The target is a chorismate mutase domain-containing protein from Streptococcus.

Target sequence: MRLEKIRQEINGIDHHLVALLEKRMALVEQVTAYKLANHLPVLDQARENQILDRVSYLVKDQAFEPAIHETFKTIMSLSRQYQTQHLTGGDIND

Starting minibinder sequence: MSDAQNKGIMAENLPKYKVAFEASDGRKAQKHVNPIFSAMEKLGQFAKKKAADDYLEKGVMSDDPGEKQAFLDKGVAVIEEVINS

Backbone model:
């Protein structure tokens, strides 16, 4: 067993995860801006449920599924919180 | 486990997979596709498993209902080829 090699592999994965999360947030920001410009509702619960169902399907090792599912739920919740605060002007001394 | 038993596992799960796929129930769909793919591997059908997996994944990821159905049909056809071989 090579702990330092395992940690090095995790570090590489984390680097990719951060980049992907950043890109995802940028794309969600574009979607939110489009919805506001076109007077569409920002929250789309049906779309978020669809994404979670896709995530559950894509997980190959079912032992990981509950954790990965909750991770994506949290990603979407925090992204939505950011967009609400950033694009709608917030509620404090807006 | 015999070839016939593995094909039986595939045949039992395929209709349940189709119902789950059409309902967009990802957990249920994964629950039923796993035994199918495991049986395909035990039958030595690695190339057909990959082809079916690729089609079904494209169906899951598509937003267009017609495209989703077309990819489901292609994936199902590959699985049925193995069942009927």
């Amino acid at each position: 067993m090579r702990l330092e090699k395992i940690r090095q592999e995790i570090n590489g994965i984390d680097h990719h995860l951060v980049a992907l999360l950043e890109k995802r947030m940028a794309l969600v920001e574009q979607v939110t801006a489009y919805k506001l410009a076109n007077h569409l509702p920002v929250l789309d619960q049906a779309r978020e449920n669809q994404i979670l169902d896709r995530v559950s399907y894509l997980v190959k090792d079912q032992a990981f599924e509950p954790a990965i599912h909750e991770t994506f739920k949290t990603i979407m919740s925090l992204s939505r919180q950011y967009q609400t605060q950033h694009l709608t002007g917030g509620d404090i001394n807006d | 486990m015999s070839d016939a038993q593995n094909k039986g596992i595939m045949a039992e799960n395929l209709p349940k997979y189709k119902v789950a796929f059409e309902a967009s129930d990802g957990r249920k769909a994964q629950k039923h596709v796993n035994p199918i793919f495991s049986a395909m591997e035990k039958l030595g059908q690695f190339a057909k498993k990959k082809a079916a997996d690729d089609y079904l994944e494209k169906g899951v990821m598509s937003d267009d209902p017609g495209e989703k159905q077309a990819f489901l049909d292609k994936g199902v056809a590959v699985i049925e080829e193995v069942i009927n071989s």

All structures and effects on binding described here come from computation, not from measurement.

The starting design is the first template, and the first step swaps A to M at position 29 and V to L at position 33. The pair is predicted to be neutral. Both residues lie in the binder's second helix and rest against target Y57 before and after. Binder E57 gains contact with that ring while binder V60 stops packing against target R54, and the template is unchanged.

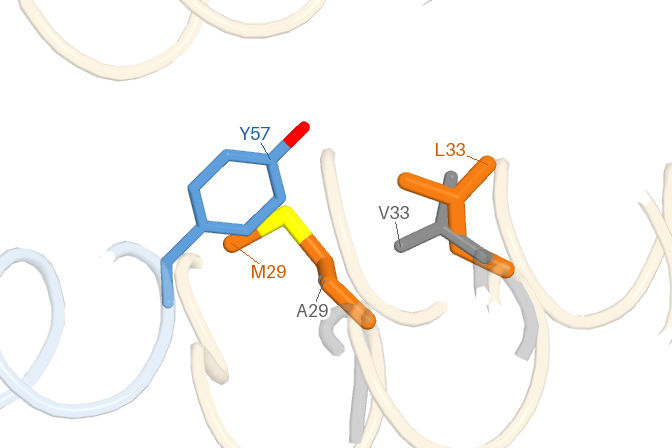
A to M at position 29 and V to L at position 33 beside target Y57, with old side chains gray, new ones orange and target residues blue. Each close-up shows one of several predicted models, with close polar atoms joined by dashes; the text goes by what most predictions agree on, which may be fewer bonds.

Swapping Q to D at position 30, in the same helix, is computed to be strongly unfavorable. The glutamine lies against target Y57 and Q62 and hydrogen-bonds to the latter. With aspartate, which is shorter and cannot donate a hydrogen bond, the binder cannot be placed reliably. Q30 stays.

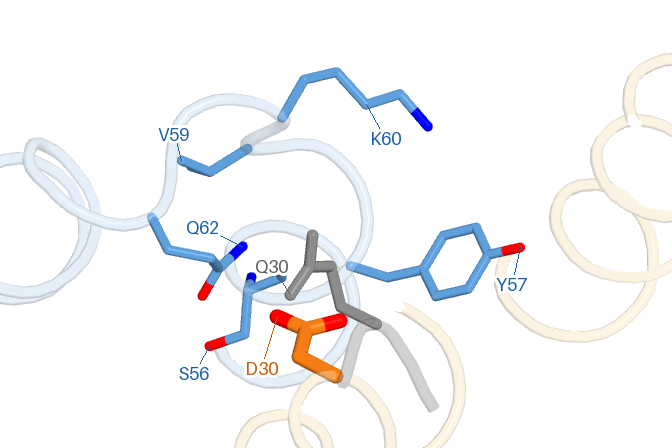
Q to D at position 30, with target S56, Y57, V59, K60 and Q62.

The next step combines S to K at position 24, in a loop, with G to I at position 26, in the second helix. Predicted affinity is lower. Both original residues graze target D53; afterward, K24 has no lasting contact and I26 presses on target D53 and Y57. Binder R27 forms a salt bridge to target D53 but stops packing on E65, and binder A29 leaves target Y57. This rearrangement may be the cost, though neither swap can be blamed alone. Both are dropped.

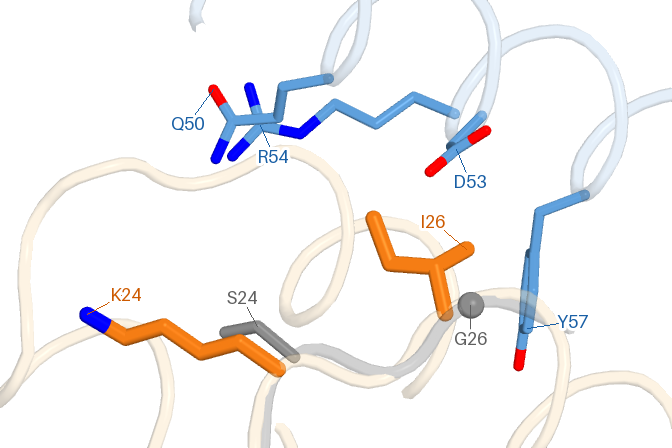
S to K at position 24 and G to I at position 26 near target Q50, D53, R54 and Y57, with the old binder overlaid on the new pose.

With D to Q at position 63, the design is expected to be a much weaker binder. This loop aspartate forms salt bridges with target R47 and R54. Glutamine remains polar but lacks the charge that complements those arginines, which may explain why no dependable complex emerges. The template keeps D63.

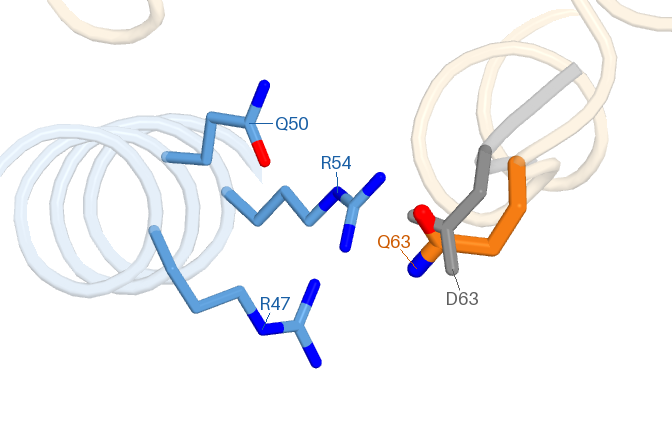
D to Q at position 63, with target R47, Q50 and R54.

In the same loop, S to E at position 62 leaves predicted affinity about level. Either residue hydrogen-bonds to target R54 through its backbone, so the side chain probably matters little. New contacts elsewhere, including a salt bridge from binder E57 to target K60, bring no clear gain, and the swap is not kept.

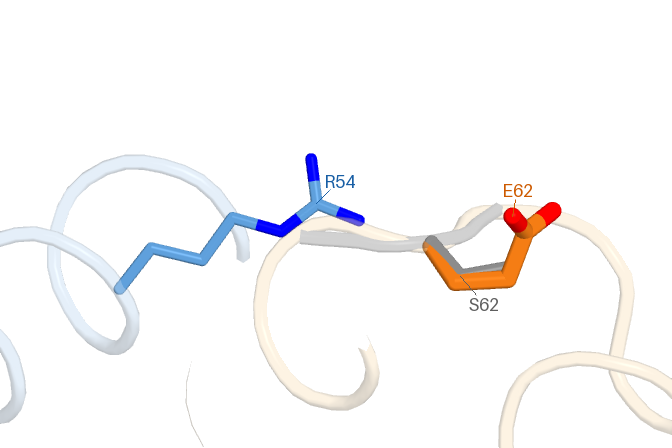
S to E at position 62, beside target R54.

A swap of Q to F at position 30 is predicted to be severely deleterious. Phenylalanine cannot reproduce the glutamine's hydrogen bond to target Q62, and its rigid ring may fit this partly polar site poorly. The modelled complex is too uncertain to confirm this, and the template stands.

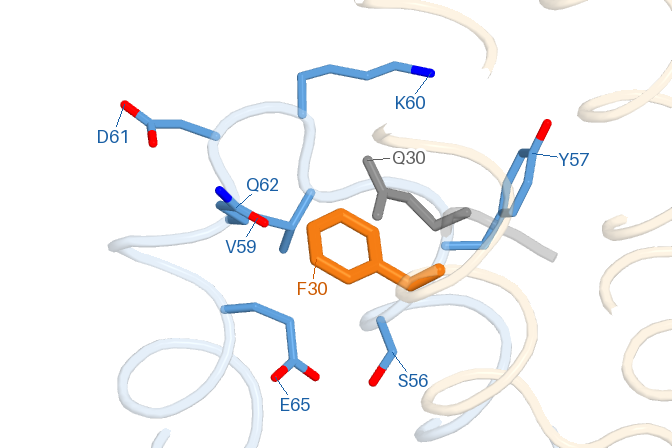
Q to F at position 30, with target residues including Y57, K60, Q62 and E65.

Predicted affinity is far lower after D to L at position 63. Leucine resembles aspartate in shape but cannot form its salt bridges to target R47 and R54, and no reliable binding arrangement is found. Since polar and nonpolar replacements both fare badly, negative charge is the likely requirement. D63 is retained.

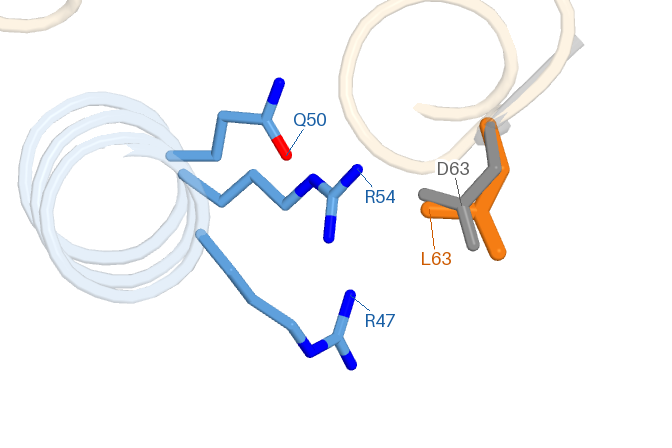
D to L at position 63, with target R47, Q50 and R54.

The next step pairs Y to V at position 17, in the first helix, with R to N at position 27, in the second. It is computed to be favorable. Binder Y17 packs against and hydrogen-bonds to target Y57, whereas V17 makes no persistent contact. N27 still touches target E65 but lacks the arginine's salt bridge. Meanwhile, binder F21 reaches target Y57, binder V33 leaves it, and binder N34 hydrogen-bonds to the backbone of target K60. A better fit around Y57 may outweigh the losses, although this step cannot separate the swaps. Both enter the template.

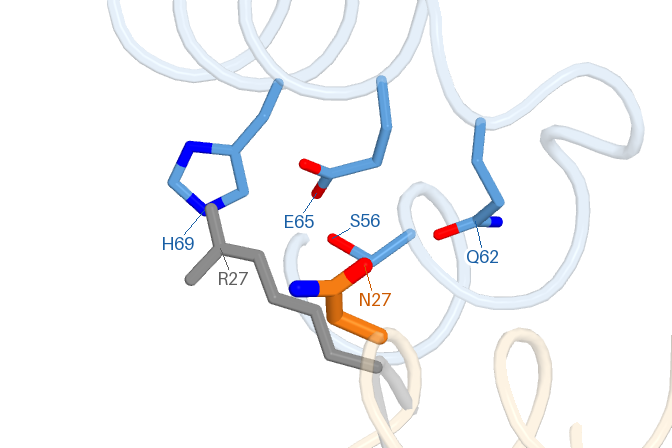
R to N at position 27, with target S56, Q62, E65 and H69.

Changing K to Q at position 31, in the second helix, is predicted to be neutral. The lysine rests on target Q62 and the glutamine only brushes it, suggesting that this contact contributes little. K31 stays.

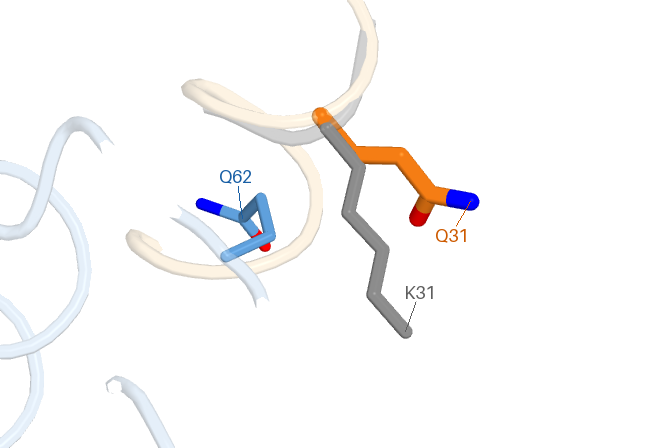
K to Q at position 31, beside target Q62.

The swap of A to I at position 29 is computed to be highly unfavorable. Isoleucine still meets target Y57, and binder E57 joins it there, but binder F21 loses the ring and binder N34 loses its bond to target K60. Branching close to the backbone may disturb how the helix sits, since unbranched methionine is tolerated in the first step. The alanine is kept.

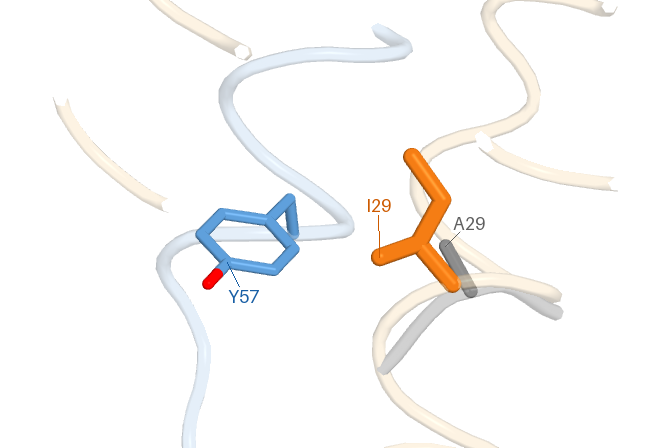
A to I at position 29, beside target Y57.

In the third helix, V to Q at position 60 is expected to give a weaker binder. Glutamine preserves the valine's packing on target R54 and Y57 and its backbone hydrogen bond to R54, and adds a bond to the backbone of target D53. These contacts do not explain the decline; partly burying a polar amide may be costly. V60 remains.

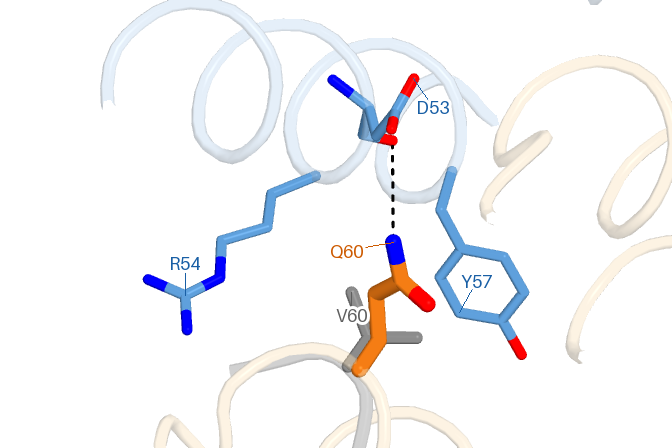
V to Q at position 60, with target D53, R54 and Y57.

Reverting N to R at position 27 is predicted to be beneficial. Arginine keeps the packing against target E65, restores the salt bridge to it, and hydrogen-bonds through its own backbone to target Q62. A long, positive side chain appears to suit this acidic spot. This design becomes the template, and because it differs from the start only at position 17, the earlier gain can now be assigned to the valine.

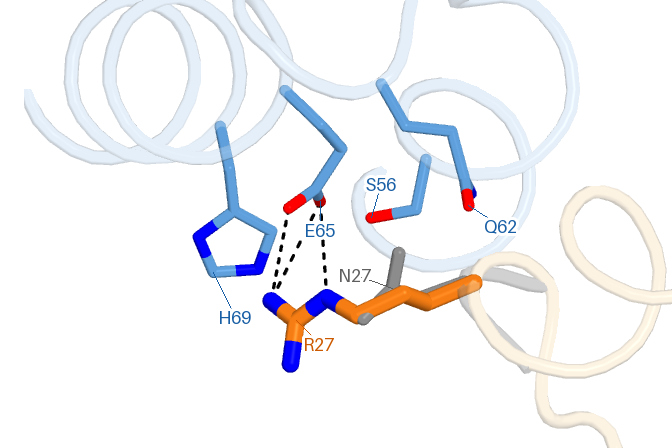
N to R at position 27, with target S56, Q62, E65 and H69.

With V to A at position 60, predicted affinity is lower. Alanine retains the backbone hydrogen bond to target R54 and the contact with Y57, but no longer packs against R54. Taken with the glutamine result, this suggests a need for a nonpolar group large enough to span both. The swap is discarded.

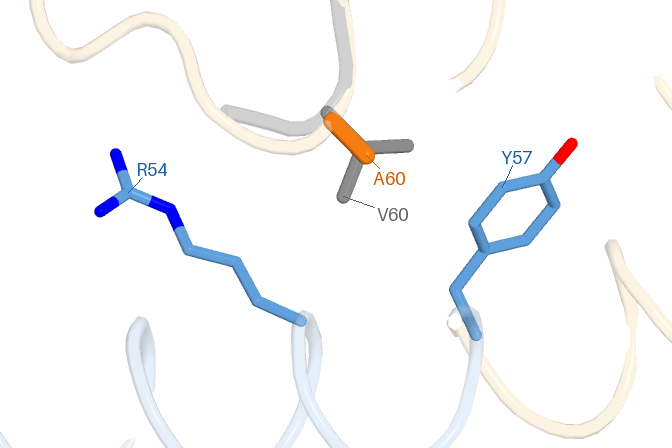
V to A at position 60, with target R54 and Y57.

Swapping Q to R at position 30 is expected to make a stronger binder. In the current template, the glutamine lies against target Y57 and hydrogen-bonds to its backbone. Arginine does the same and also extends along target K60 and Q62. Unlike aspartate or phenylalanine, it is a flexible hydrogen-bond donor, and its extra reach plausibly accounts for the gain. R30 is carried forward.

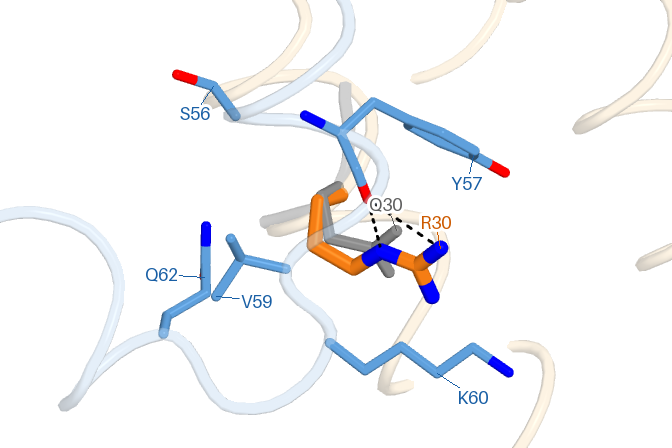
Q to R at position 30, with target S56, Y57, V59, K60 and Q62.

The swap of G to H at position 26 is predicted to be deleterious. Where glycine only skims the surface, histidine packs against target D53 and Y57 and hydrogen-bonds to D53. However, binder D25 now sits near the like charge of target D53, and binder R27 and R30 lose contacts with target Q62. As in the step with isoleucine here, added bulk seems to displace useful neighbors. G26 stays.

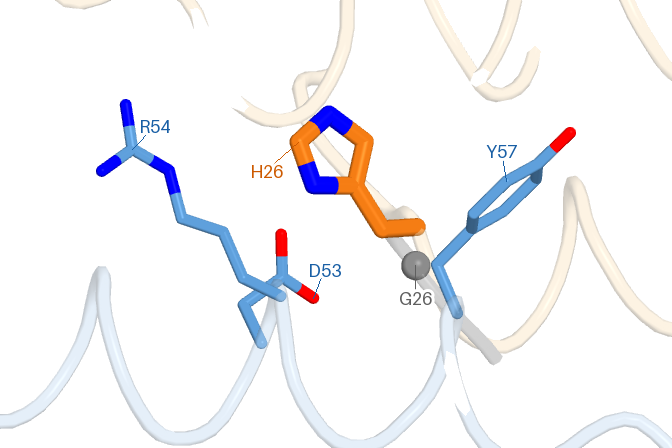
G to H at position 26, with target D53, R54 and Y57.

Made on its own, A to M at position 29 is computed to have little effect. Either residue touches target Y57, but with methionine, binder F21 leaves that ring and binder K68 approaches the like charge of target R54. Losing the F21 contact is therefore unlikely to explain the whole isoleucine penalty at this position. The template is unchanged.

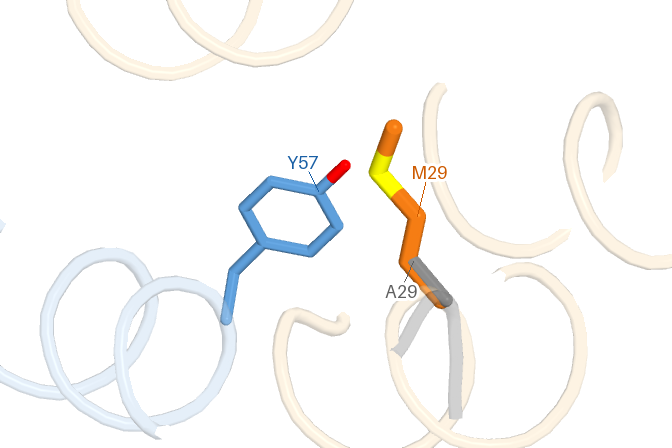
A to M at position 29, beside target Y57.

The best design overall carries Y to V at position 17 and Q to R at position 30, and its predicted affinity is much higher than that of the starting design.

Final sequence: MSDAQNKGIMAENLPKVKVAFEASDGRKARKHVNPIFSAMEKLGQFAKKKAADDYLEKGVMSDDPGEKQAFLDKGVAVIEEVINS

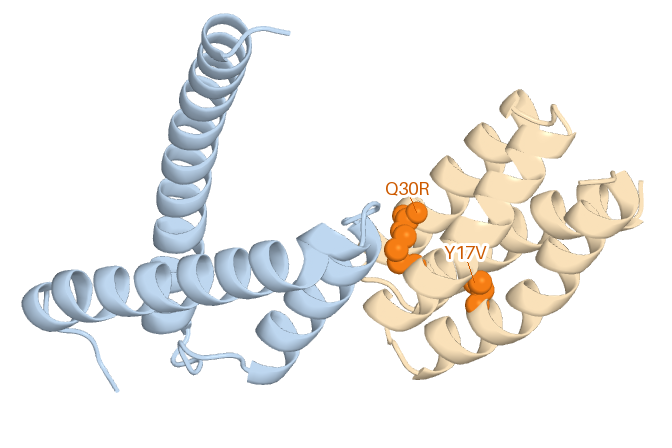
The final complex, with the target pale blue, the binder pale orange and side chains that differ from the start as orange spheres.

The predictions favor a binder that surrounds target Y57, here with F21, A29, R30 and V60, and matches the charges nearby: binder D63 with target R47 and R54, binder R27 with target E65, and binder D53, left untested, with target K60. Backbone hydrogen bonds from binder positions 60 to 62 also hold target R54, while binder N34 bonds to the backbone of target K60.

On the binder, the preferred side chains are negative at position 63, positive at 27, long and hydrogen-bond donating at 30, and medium-sized and nonpolar at 60, with valine favored over tyrosine at 17. The predictions argue against removing the charge at 63, aspartate or phenylalanine at 30, isoleucine at 29, a smaller or polar residue at 60, and bulk at 26, even when that bulk adds contacts of its own.